Side-chain swaps in an antibody against a Helicobacter DUF7768 protein

Our target was a DUF7768 domain-containing protein from Helicobacter, with this sequence: MEEPKLICYVASPVKNILELENYTPKAWQRVMDMAESGCREVKERGYIPLSPVLLFAKVYCEEKQREEALKDGLALLAKCHCFYEVKSAYKSEGVAKEREVAIDLGLALLN

We began with this antibody Fv, numbered sequentially along each chain: VH: QVQLQQPGAELVKPGASVKLSCKASGYTFTSYFMHWVKQRPGRGLEWIGRIYPESGRTAYNEKFKSKATLQVDKPSSTAYMQLSSLTSEDSAVYYCARDGDRPLIPFEYWGQGTTLTVSS VL: QAVVTQESALTTSPGETVTLTCRSSTGAITADSRVNWVQEKPDHLFTGLIGGMSFRVPGVPARFSGSLIGDKAALTITGGQTEDEAIYFCALGYTRHWVFGGGTKLTVL

Predicted starting complex, target first:
């Protein structure tokens, strides 16, 4: 008898990488690579990864729909069981907000 | 190993405040939620609230929002609950309890409880 | 406010299987509900047993199992032992708070 896997929200920076690296195609690739790396780590620990970055990248326009994407991402976070923050040198206001909400919701914070 | 140490008893007068302690050892104090739970004889358990020691962020049962204040002291790995404006209804055993190592396992480790008596 | 209801007392015998239930006043307990079971033994000795619904806390004997039966959470003790005599509480997790049941006193004769 197998227990259902738990869902882990994967938080990673977007805007900070794009702004620091001038919105180049390589900056976008780094954004996607970080999100993917976080999802692989979470999956390897036995969780179902949920990355708003990977999920929303081709559906939401970063310039026009950033606030909508953040709001919808937080709604998804409220459905998750734990929270994983991808380690990076970038300071991300979005990731900091997501972490704050995860704590307020009582989600387990993975290291 | 994980231990949560609480004083055995406190005796206080009505109208006063008290600060109950829970000293943690055997794990990384800042990485786990700490919960507080009230038990009165024959009345089961009531969840009071929780605190995440790394940030100090809290959530409270609405019933206790004006009664209880949760705090931590990171250097001593100690969680505190202050109860204010004490009445006889506050006489109870109060426990601290730590979240488990895996998600969805709250209340894995418990202190032995502090018996609070509010008496004229 | 939600009320979580448990049997007040149950009696069993060594070797028998007993099932304790946990019901919410605000609706059915579902597979996605956060359900936890804790055991209280004499002198305020509390230990966690089950989290999530059915995930056994490491070190808890395999005779303890959690499940969903209809619209209730259940704790089943398969082949109960005399040391299982205790009070068992369920707790339901909501978005920002937890609600405990009144507890079930299990007597093993």
């Amino acid at each position: 008898m197998e227990e259902p896997k738990l869902i882990c929200y994967v938080a990673s920076p977007v805007k900070n990488i794009l702004e620091l690296e001038n919105y180049t195609p390589k900056a976008w690739q780094r954004v996607m690579d970080m999100a993917e790396s976080g999802c692989r780590e979470v999956k390897e620990r036995g969780y179902i990864p949920l990355s708003p970055v990977l999920l929303f990248a081709k559906v939401y326009c970063e310039e026009k729909q950033r606030e909508e994407a953040l709001k919808d991402g937080l709604a998804l976070l409220a459905k998750c069981h734990c929270f994983y923050e991808v380690k990076s040198a970038y300071k991300s206001e979005g990731v900091a907000k997501e972490r704050e909400v995860a704590i307020d919701l009582g989600l387990a914070l993975l290291n | 190993q994980v231990q949560l140490q609480q004083p055995g008893a406190e005796l206080v007068k009505p109208g006063a405040s008290v600060k109950l302690s829970c000293k943690a050892s055997g794990y990384t104090f800042t990485s786990y939620f700490m919960h507080w739970v009230k038990q009165r004889p024959g009345r089961g358990l009531e969840w009071i609230g929780r605190i995440y020691p790394e940030s100090g962020r809290t959530a409270y049962n609405e019933k206790f929002k004006s009664k209880a204040t949760l705090q931590v002291d990171k250097p001593s790995s100690t969680a505190y609950m202050q109860l204010s404006s004490l009445t006889s209804e506050d006489s109870a055993v109060y426990y601290c309890a730590r979240d488990g190592d895996r998600p969805l396992i709250p209340f894995e480790y418990w202190g032995q409880g502090t018996t609070l008596t509010v008496s004229s | 406010q939600a009320v979580v209801t448990q049997e007040s007392a149950l009696t069993t015998s060594p070797g028998e299987t007993v099932t304790l239930t946990c019901r919410s006043s605000t609706g059915a307990i579902t597979a996605d509900s956060r359900v936890n079971w804790v055991q209280e033994k004499p002198d305020h000795l509390f230990t966690g047993l089950i989290g999530g619904m059915s995930f056994r806390v490491p070190g808890v004997p395999a005779r303890f199992s959690g499940s969903l039966i209809g619209d209730k959470a259940a704790l089943t003790i398969t082949g109960g032992q005399t040391e299982d005599e205790a009070i068992y509480f369920c707790a339901l997790g909501y978005t920002r708070h937890w609600v405990f049941g009144g507890g079930t006193k299990l007597t093993v004769l």

All structures and binding effects here are model predictions, and none should be taken as an experimental finding.

Trial 1. We started with heavy-chain R50→N and L104→R. R50 had hydrogen-bonded to the backbone of target D104, and L104 had rested against target L6 and H81. The predicted result: a much worse binder, with no dependable placement on the target. Asparagine was probably too short for the backbone bond, and arginine may have put a charge where a nonpolar group belonged.

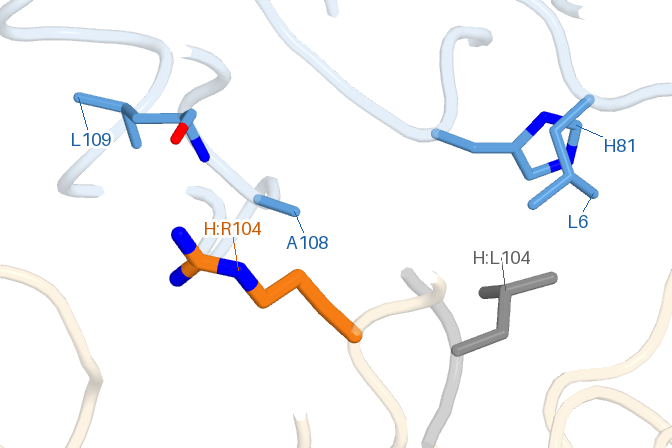
Heavy-chain L104→R, overlaid on the parent's pose near target L6 and H81, with the old side chain gray, the new one orange and target residues blue. Dashes in these pictures mark polar contacts in a single prediction; only those that persist from model to model count as bonds in the text.

Trial 2. Next came heavy-chain P103→L and light-chain F55→Q. The proline had nestled among target L6, Y47, C82 and A108, while F55 had grazed target E3. Under these swaps, predicted affinity went down sharply, and the docking became uncertain. Leucine is also nonpolar, but it is longer and lacks the ring that restrains the backbone, so shape may have mattered here.

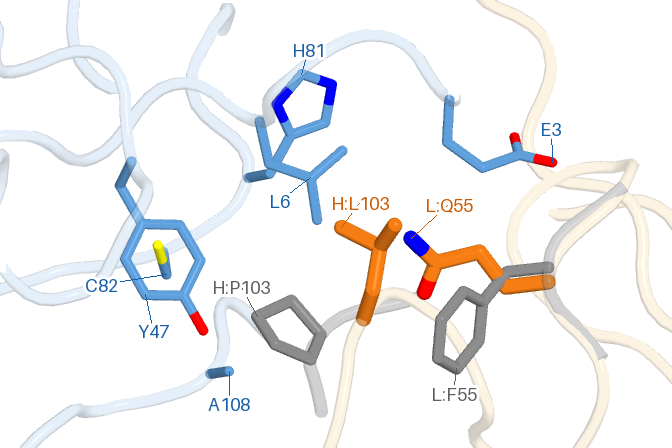
Heavy-chain P103→L and light-chain F55→Q, overlaid on the parent's pose near target E3, L6 and Y47.

Trial 3. Here we had heavy-chain F33→H and light-chain F55→I. F33 had lain against target I103 and G106, and F55 had only brushed target E3. When these were introduced into the parent sequence, predicted binding was improved, and both were kept. H33 preserved the packing and added a hydrogen bond to the backbone of target L107, while I55 settled against E3. Histidine plausibly suited this exposed loop because it offers a flat ring that can also hydrogen-bond, though either swap could have supplied the gain.

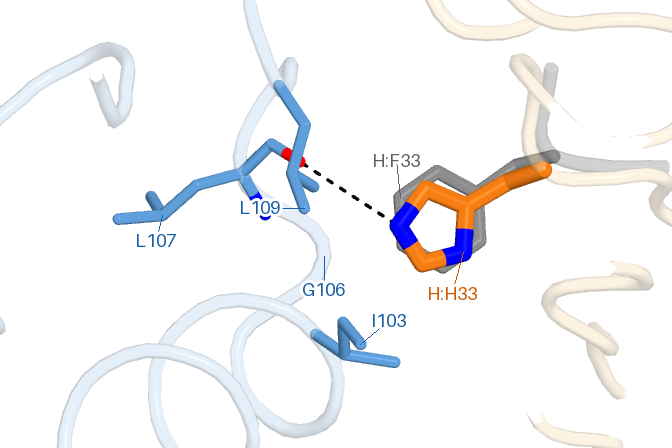
Heavy-chain F33→H beside target I103, G106 and L107.

Trial 4. This one combined heavy-chain R50→S and S55→N with light-chain I55→M. R50 had bonded to the target's D104 backbone and leaned on its G106; S55 had skimmed target I103, and I55 had pressed on target E3. The outcome for predicted engagement was a large loss, with no convincing complex. Shortening R50 was again a suspect, since serine could hardly span the same distance.

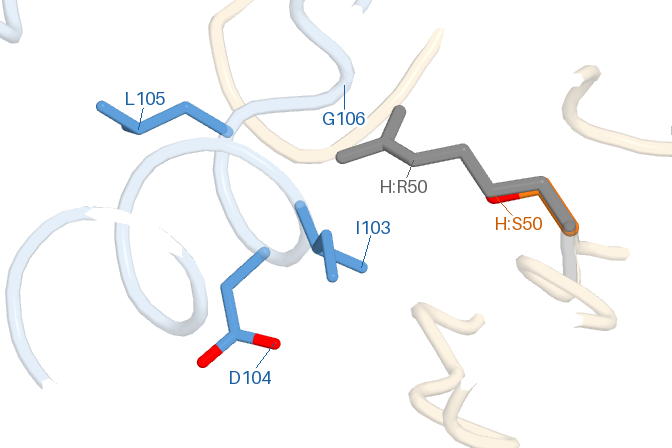
Heavy-chain R50→S, overlaid on the parent's pose near target D104 and G106.

Trial 5. The swaps were heavy-chain P103→S and light-chain R96→K. P103 had sat among target L6, Y47, H81, C82 and A108, and R96, in CDR-L3, had hydrogen-bonded to the backbone of target D104. The thing to know is that they greatly weakened the modelled interaction. No reliable pose emerged. Serine probably left the proline's niche underfilled, and lysine, though still positive, lacks arginine's broad hydrogen-bonding head.

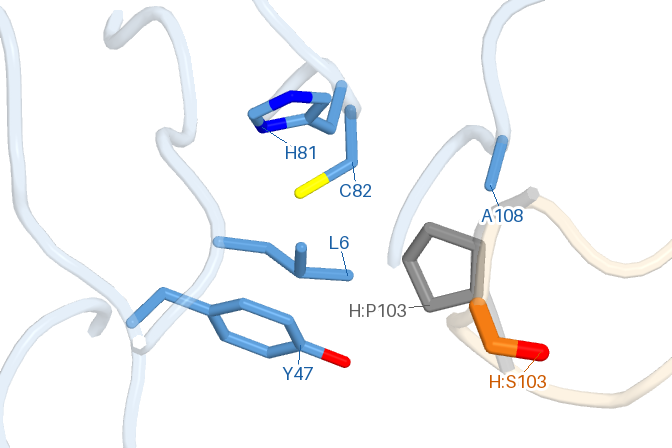
Heavy-chain P103→S, overlaid on the parent's pose near target L6, Y47 and C82.

Trial 6. We turned to heavy-chain Y52→F, E54→Q and L104→V. Y52 had covered target I103 and L109, E54 had formed a salt bridge with target R99, and L104 had met target L6 and H81. In this variant, predicted recognition was far poorer, and the antibody's position was unclear. Each swap looked mild, but losing a hydroxyl, a charge and some nonpolar reach together may have been too much.

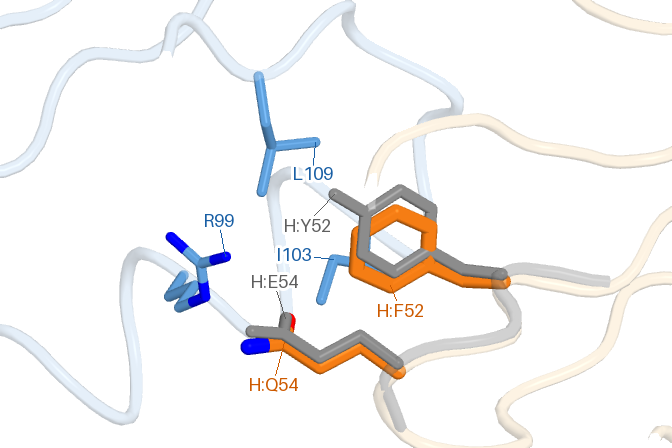
Heavy-chain Y52→F and E54→Q, overlaid on the parent's pose near target R99, I103 and L109.

Trial 7. Then came heavy-chain P106→S, in CDR-H3, and light-chain M53→T, in CDR-L2. Neither old residue had consistently touched the target. The prediction: a better binder, which became the parent sequence. The new residues made no lasting contact either, so contacts did not explain the gain. An effect on loop shape was one possibility.

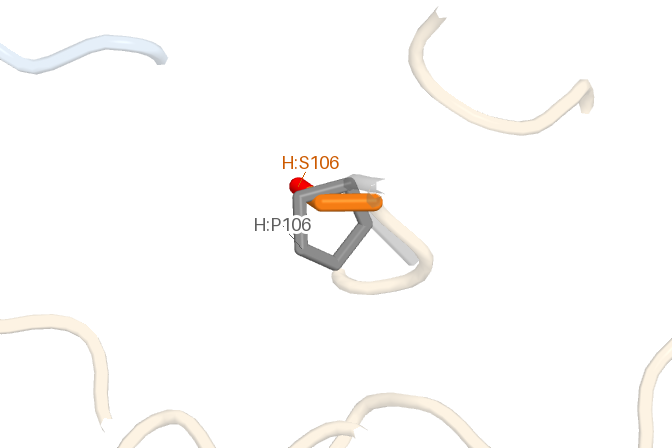
Heavy-chain P106→S, with no target residue near enough to draw.

Trial 8. This trial brought heavy-chain S31→V, S55→G and P103→G. S31 had hydrogen-bonded to target N111, S55 had lightly met target I103, and P103 had occupied its niche by target L6, Y47, C82 and A108. Under these swaps, computed affinity dropped steeply, leaving no trustworthy pose. Glycine would both empty that niche and loosen CDR-H3, and valine's side chain cannot hydrogen-bond, so either might have contributed.

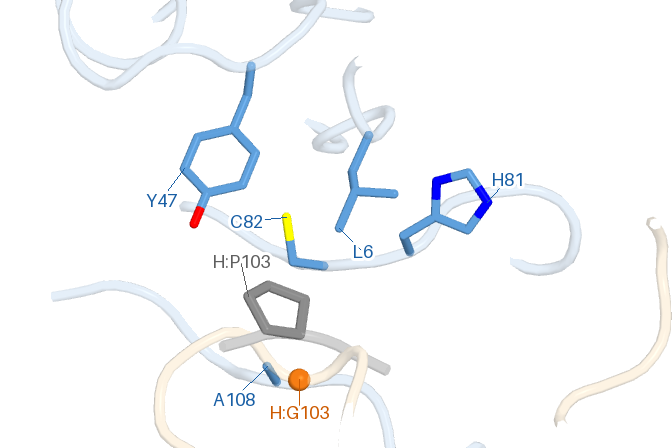
Heavy-chain P103→G, overlaid on the parent's pose near target L6, Y47 and A108.

Trial 9. Next were heavy-chain H33→Y and R57→Y. H33 had packed on target I103 and G106 and bonded to the L107 backbone. R57 had lain along the target's helix at E100 and I103, forming salt bridges with E100 and D104. With both introduced, predicted binding was severely weakened, and the docking was ambiguous. Tyrosine at 57 could not balance those acids, and at 33 it may have been too long for histidine's bond.

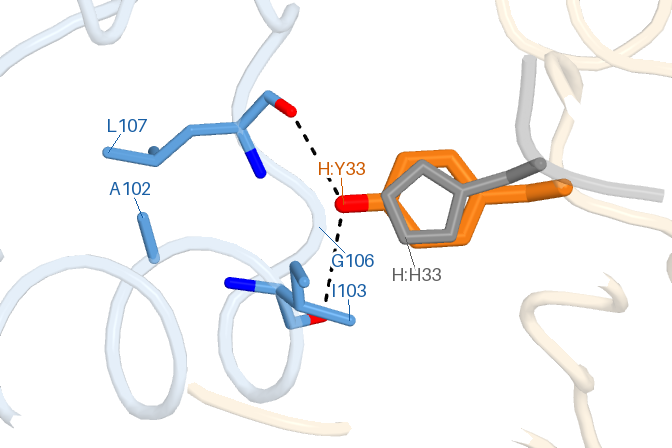
Heavy-chain H33→Y beside target I103, G106 and L107.

Trial 10. We paired heavy-chain Y52→K with light-chain T95→N. Y52 had rested on target I103 and L109, and T95 had just reached target L105. The outcome for modelled engagement was a heavy loss, without a settled pose. Lysine probably made a poor cover for that nonpolar surface, and its charge might have been unwelcome near target R99.

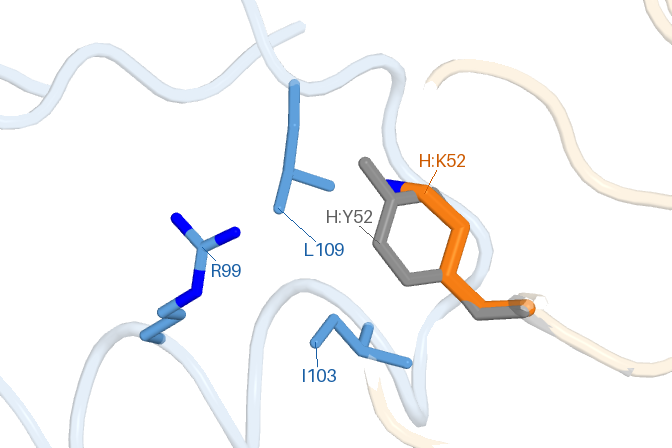
Heavy-chain Y52→K, overlaid on the parent's pose near target R99, I103 and L109.

Trial 11. These swaps were heavy-chain D99→S with light-chain S33→H and R56→L. D99 had grazed target G106, and the other two had made no regular contact. The thing to know is that they strengthened the predicted interaction, and all three went forward. S99 and light-chain H33 stayed clear of the target, L56 brushed target E3, and heavy-chain R50 regained its packing on target G106. Removing the aspartate may have let R50 settle, but such small shifts gave no firm explanation.

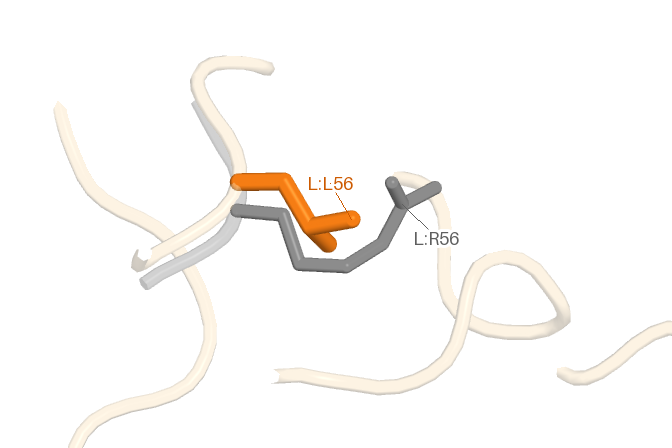
Light-chain R56→L, with no target residue near enough to draw.

Trial 12. In CDR-H2, we had heavy-chain Y52→F, S55→M and R57→Y. All three old residues had met target I103, S55 only faintly; Y52 had also touched target L109, and R57 had paired with target E100 and D104. In this variant, predicted recognition was much poorer, with no clear binding position. As in trial 9, losing the positive charge opposite the acidic helix was a likely cause, although Y52→F had also appeared in an earlier loss.

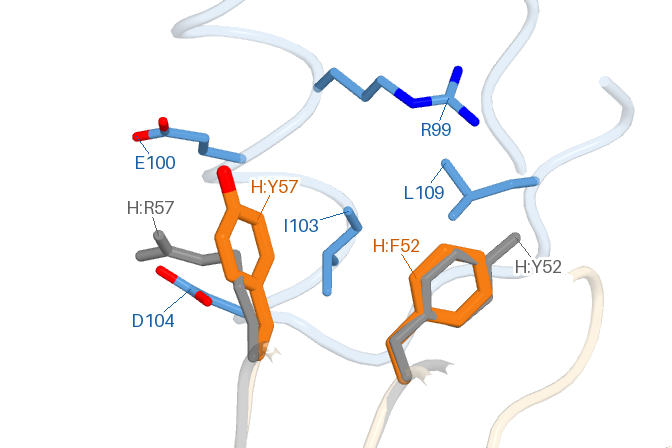
Heavy-chain R57→Y and Y52→F, overlaid on the parent's pose near target E100, I103 and D104.

Trial 13. Here the swaps were heavy-chain R50→S and R57→K. R50 had held the target's D104 backbone and G106, while R57 had bridged to its E100 and D104. The forecast: a far worse binder, whose placement was doubtful. Keeping a positive charge at 57 was not enough in this pairing, but because R50 was shortened too, we could not judge lysine by itself.

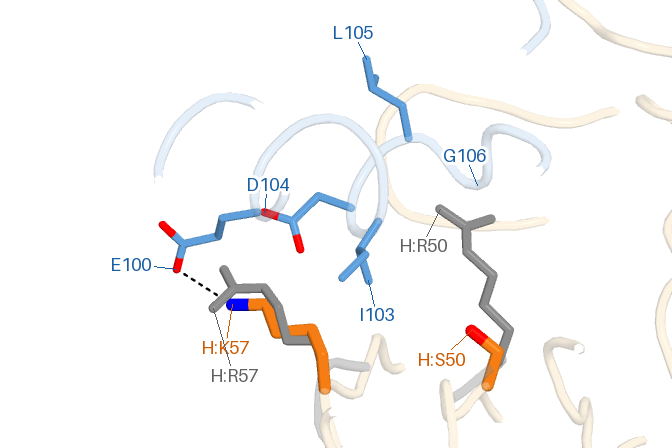
Heavy-chain R57→K and R50→S beside target E100, D104 and G106.

Trial 14. We moved to heavy-chain S31→G and L104→Q. By then S31 only skimmed target L109, while L104 still lay against target L6 and H81. Under this pair, expected affinity went down a long way. G31 made no persistent contact, and Q104 kept L6 but lost H81. A polar amide probably fitted that patch less well than leucine's branched hydrocarbon, though the glycine may have shared the blame.

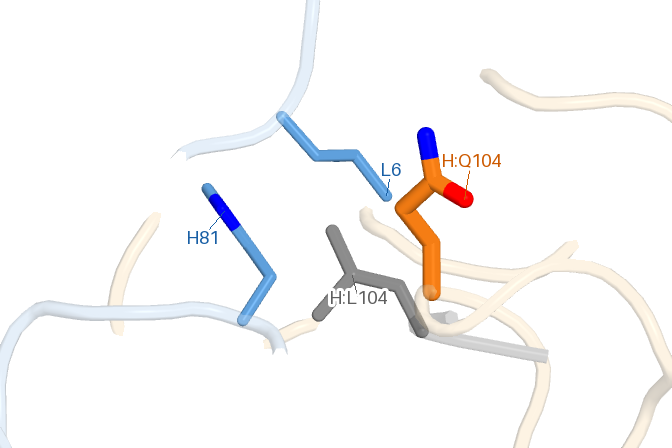
Heavy-chain L104→Q beside target L6 and H81.

Trial 15. This trial joined heavy-chain Y52→W to light-chain I55→Y. Y52 had covered target I103 and L109, and I55 had come to rest on target L6. When they entered the parent sequence, predicted binding was weakened. W52 kept the same partners, and Y55 packed on target E3 and L6 and hydrogen-bonded to the P4 backbone. However, heavy-chain E54 lost its salt bridge with target R99. Perhaps the larger rings shifted the fit, at a cost the new contacts could not repay.

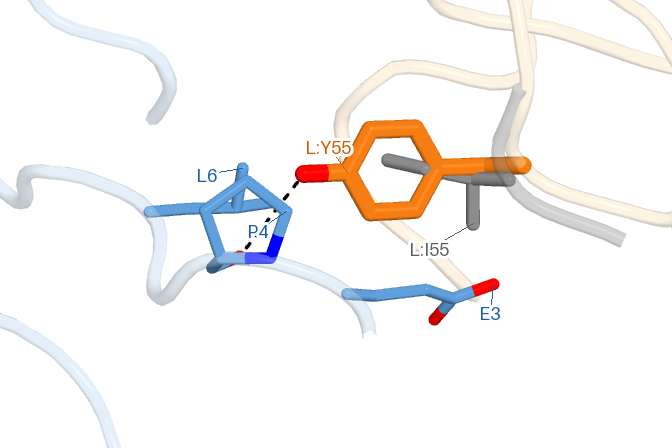
Light-chain I55→Y beside target E3, P4 and L6.

Trial 16. The swaps here were heavy-chain R50→K, R102→N and L104→F. R50 had engaged target D104 and G106, R102 had formed a salt bridge with target E3, and L104 had packed on target L6 and H81. The outcome for predicted engagement was a large loss, and no pose was dependable. Asparagine gave up a charge pair, lysine may not have reproduced arginine's bonding geometry, and phenylalanine may have crowded the leucine's site.

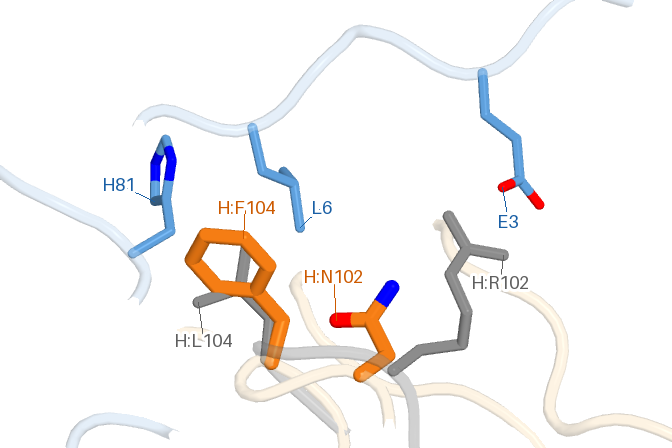
Heavy-chain L104→F and R102→N, overlaid on the parent's pose near target E3, L6 and H81.

The best design overall was the one from trial 11. It carried heavy-chain F33→H, D99→S and P106→S, with light-chain S33→H, M53→T, F55→I and R56→L. It was predicted to bind far better than the starting antibody, through a confidently modelled interface.

Its sequence was: VH: QVQLQQPGAELVKPGASVKLSCKASGYTFTSYHMHWVKQRPGRGLEWIGRIYPESGRTAYNEKFKSKATLQVDKPSSTAYMQLSSLTSEDSAVYYCARSGDRPLISFEYWGQGTTLTVSS VL: QAVVTQESALTTSPGETVTLTCRSSTGAITADHRVNWVQEKPDHLFTGLIGGTSILVPGVPARFSGSLIGDKAALTITGGQTEDEAIYFCALGYTRHWVFGGGTKLTVL

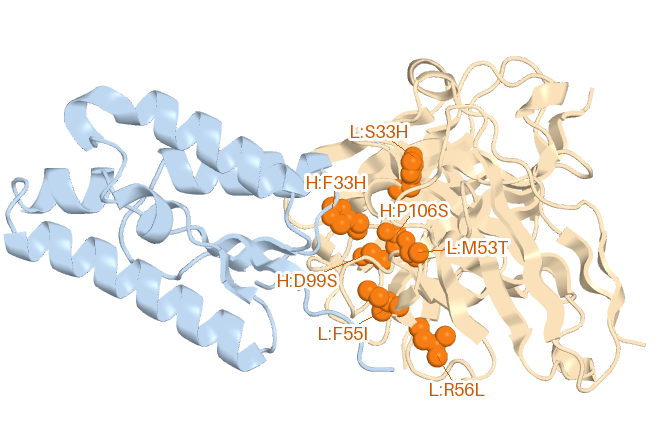
The final complex, with the target pale blue, the antibody pale orange and side chains changed from the start as orange spheres.

So what did this target want? Because swaps always came in groups, the lessons for single positions remained inferences. Along the target's helix, the predictions favored complementary charges: heavy-chain R57 facing E100 and D104, heavy-chain E54 facing R99, and light-chain R96 facing D104. They favored a long arginine at heavy-chain 50 to reach the D104 backbone, and rings over target I103, with heavy-chain Y52 also covering L109 and heavy-chain H33 bonding to the L107 backbone.

Around target L6, they favored compact nonpolar side chains: heavy-chain P103 in the niche shared with Y47, C82 and A108, heavy-chain L104 against H81, and light-chain I55 alongside. Nearby, heavy-chain R102 supplied a positive partner for target E3.

The predictions argued against shortening or neutralizing the charged residues, putting polar or bulkier groups at heavy-chain 103 and 104, or replacing Y52. Even conservative swaps at these sites appeared only in variants predicted to bind worse. The modelled gains came with a ring that kept its packing while adding a backbone bond, and with changes at or beyond the rim of the interface.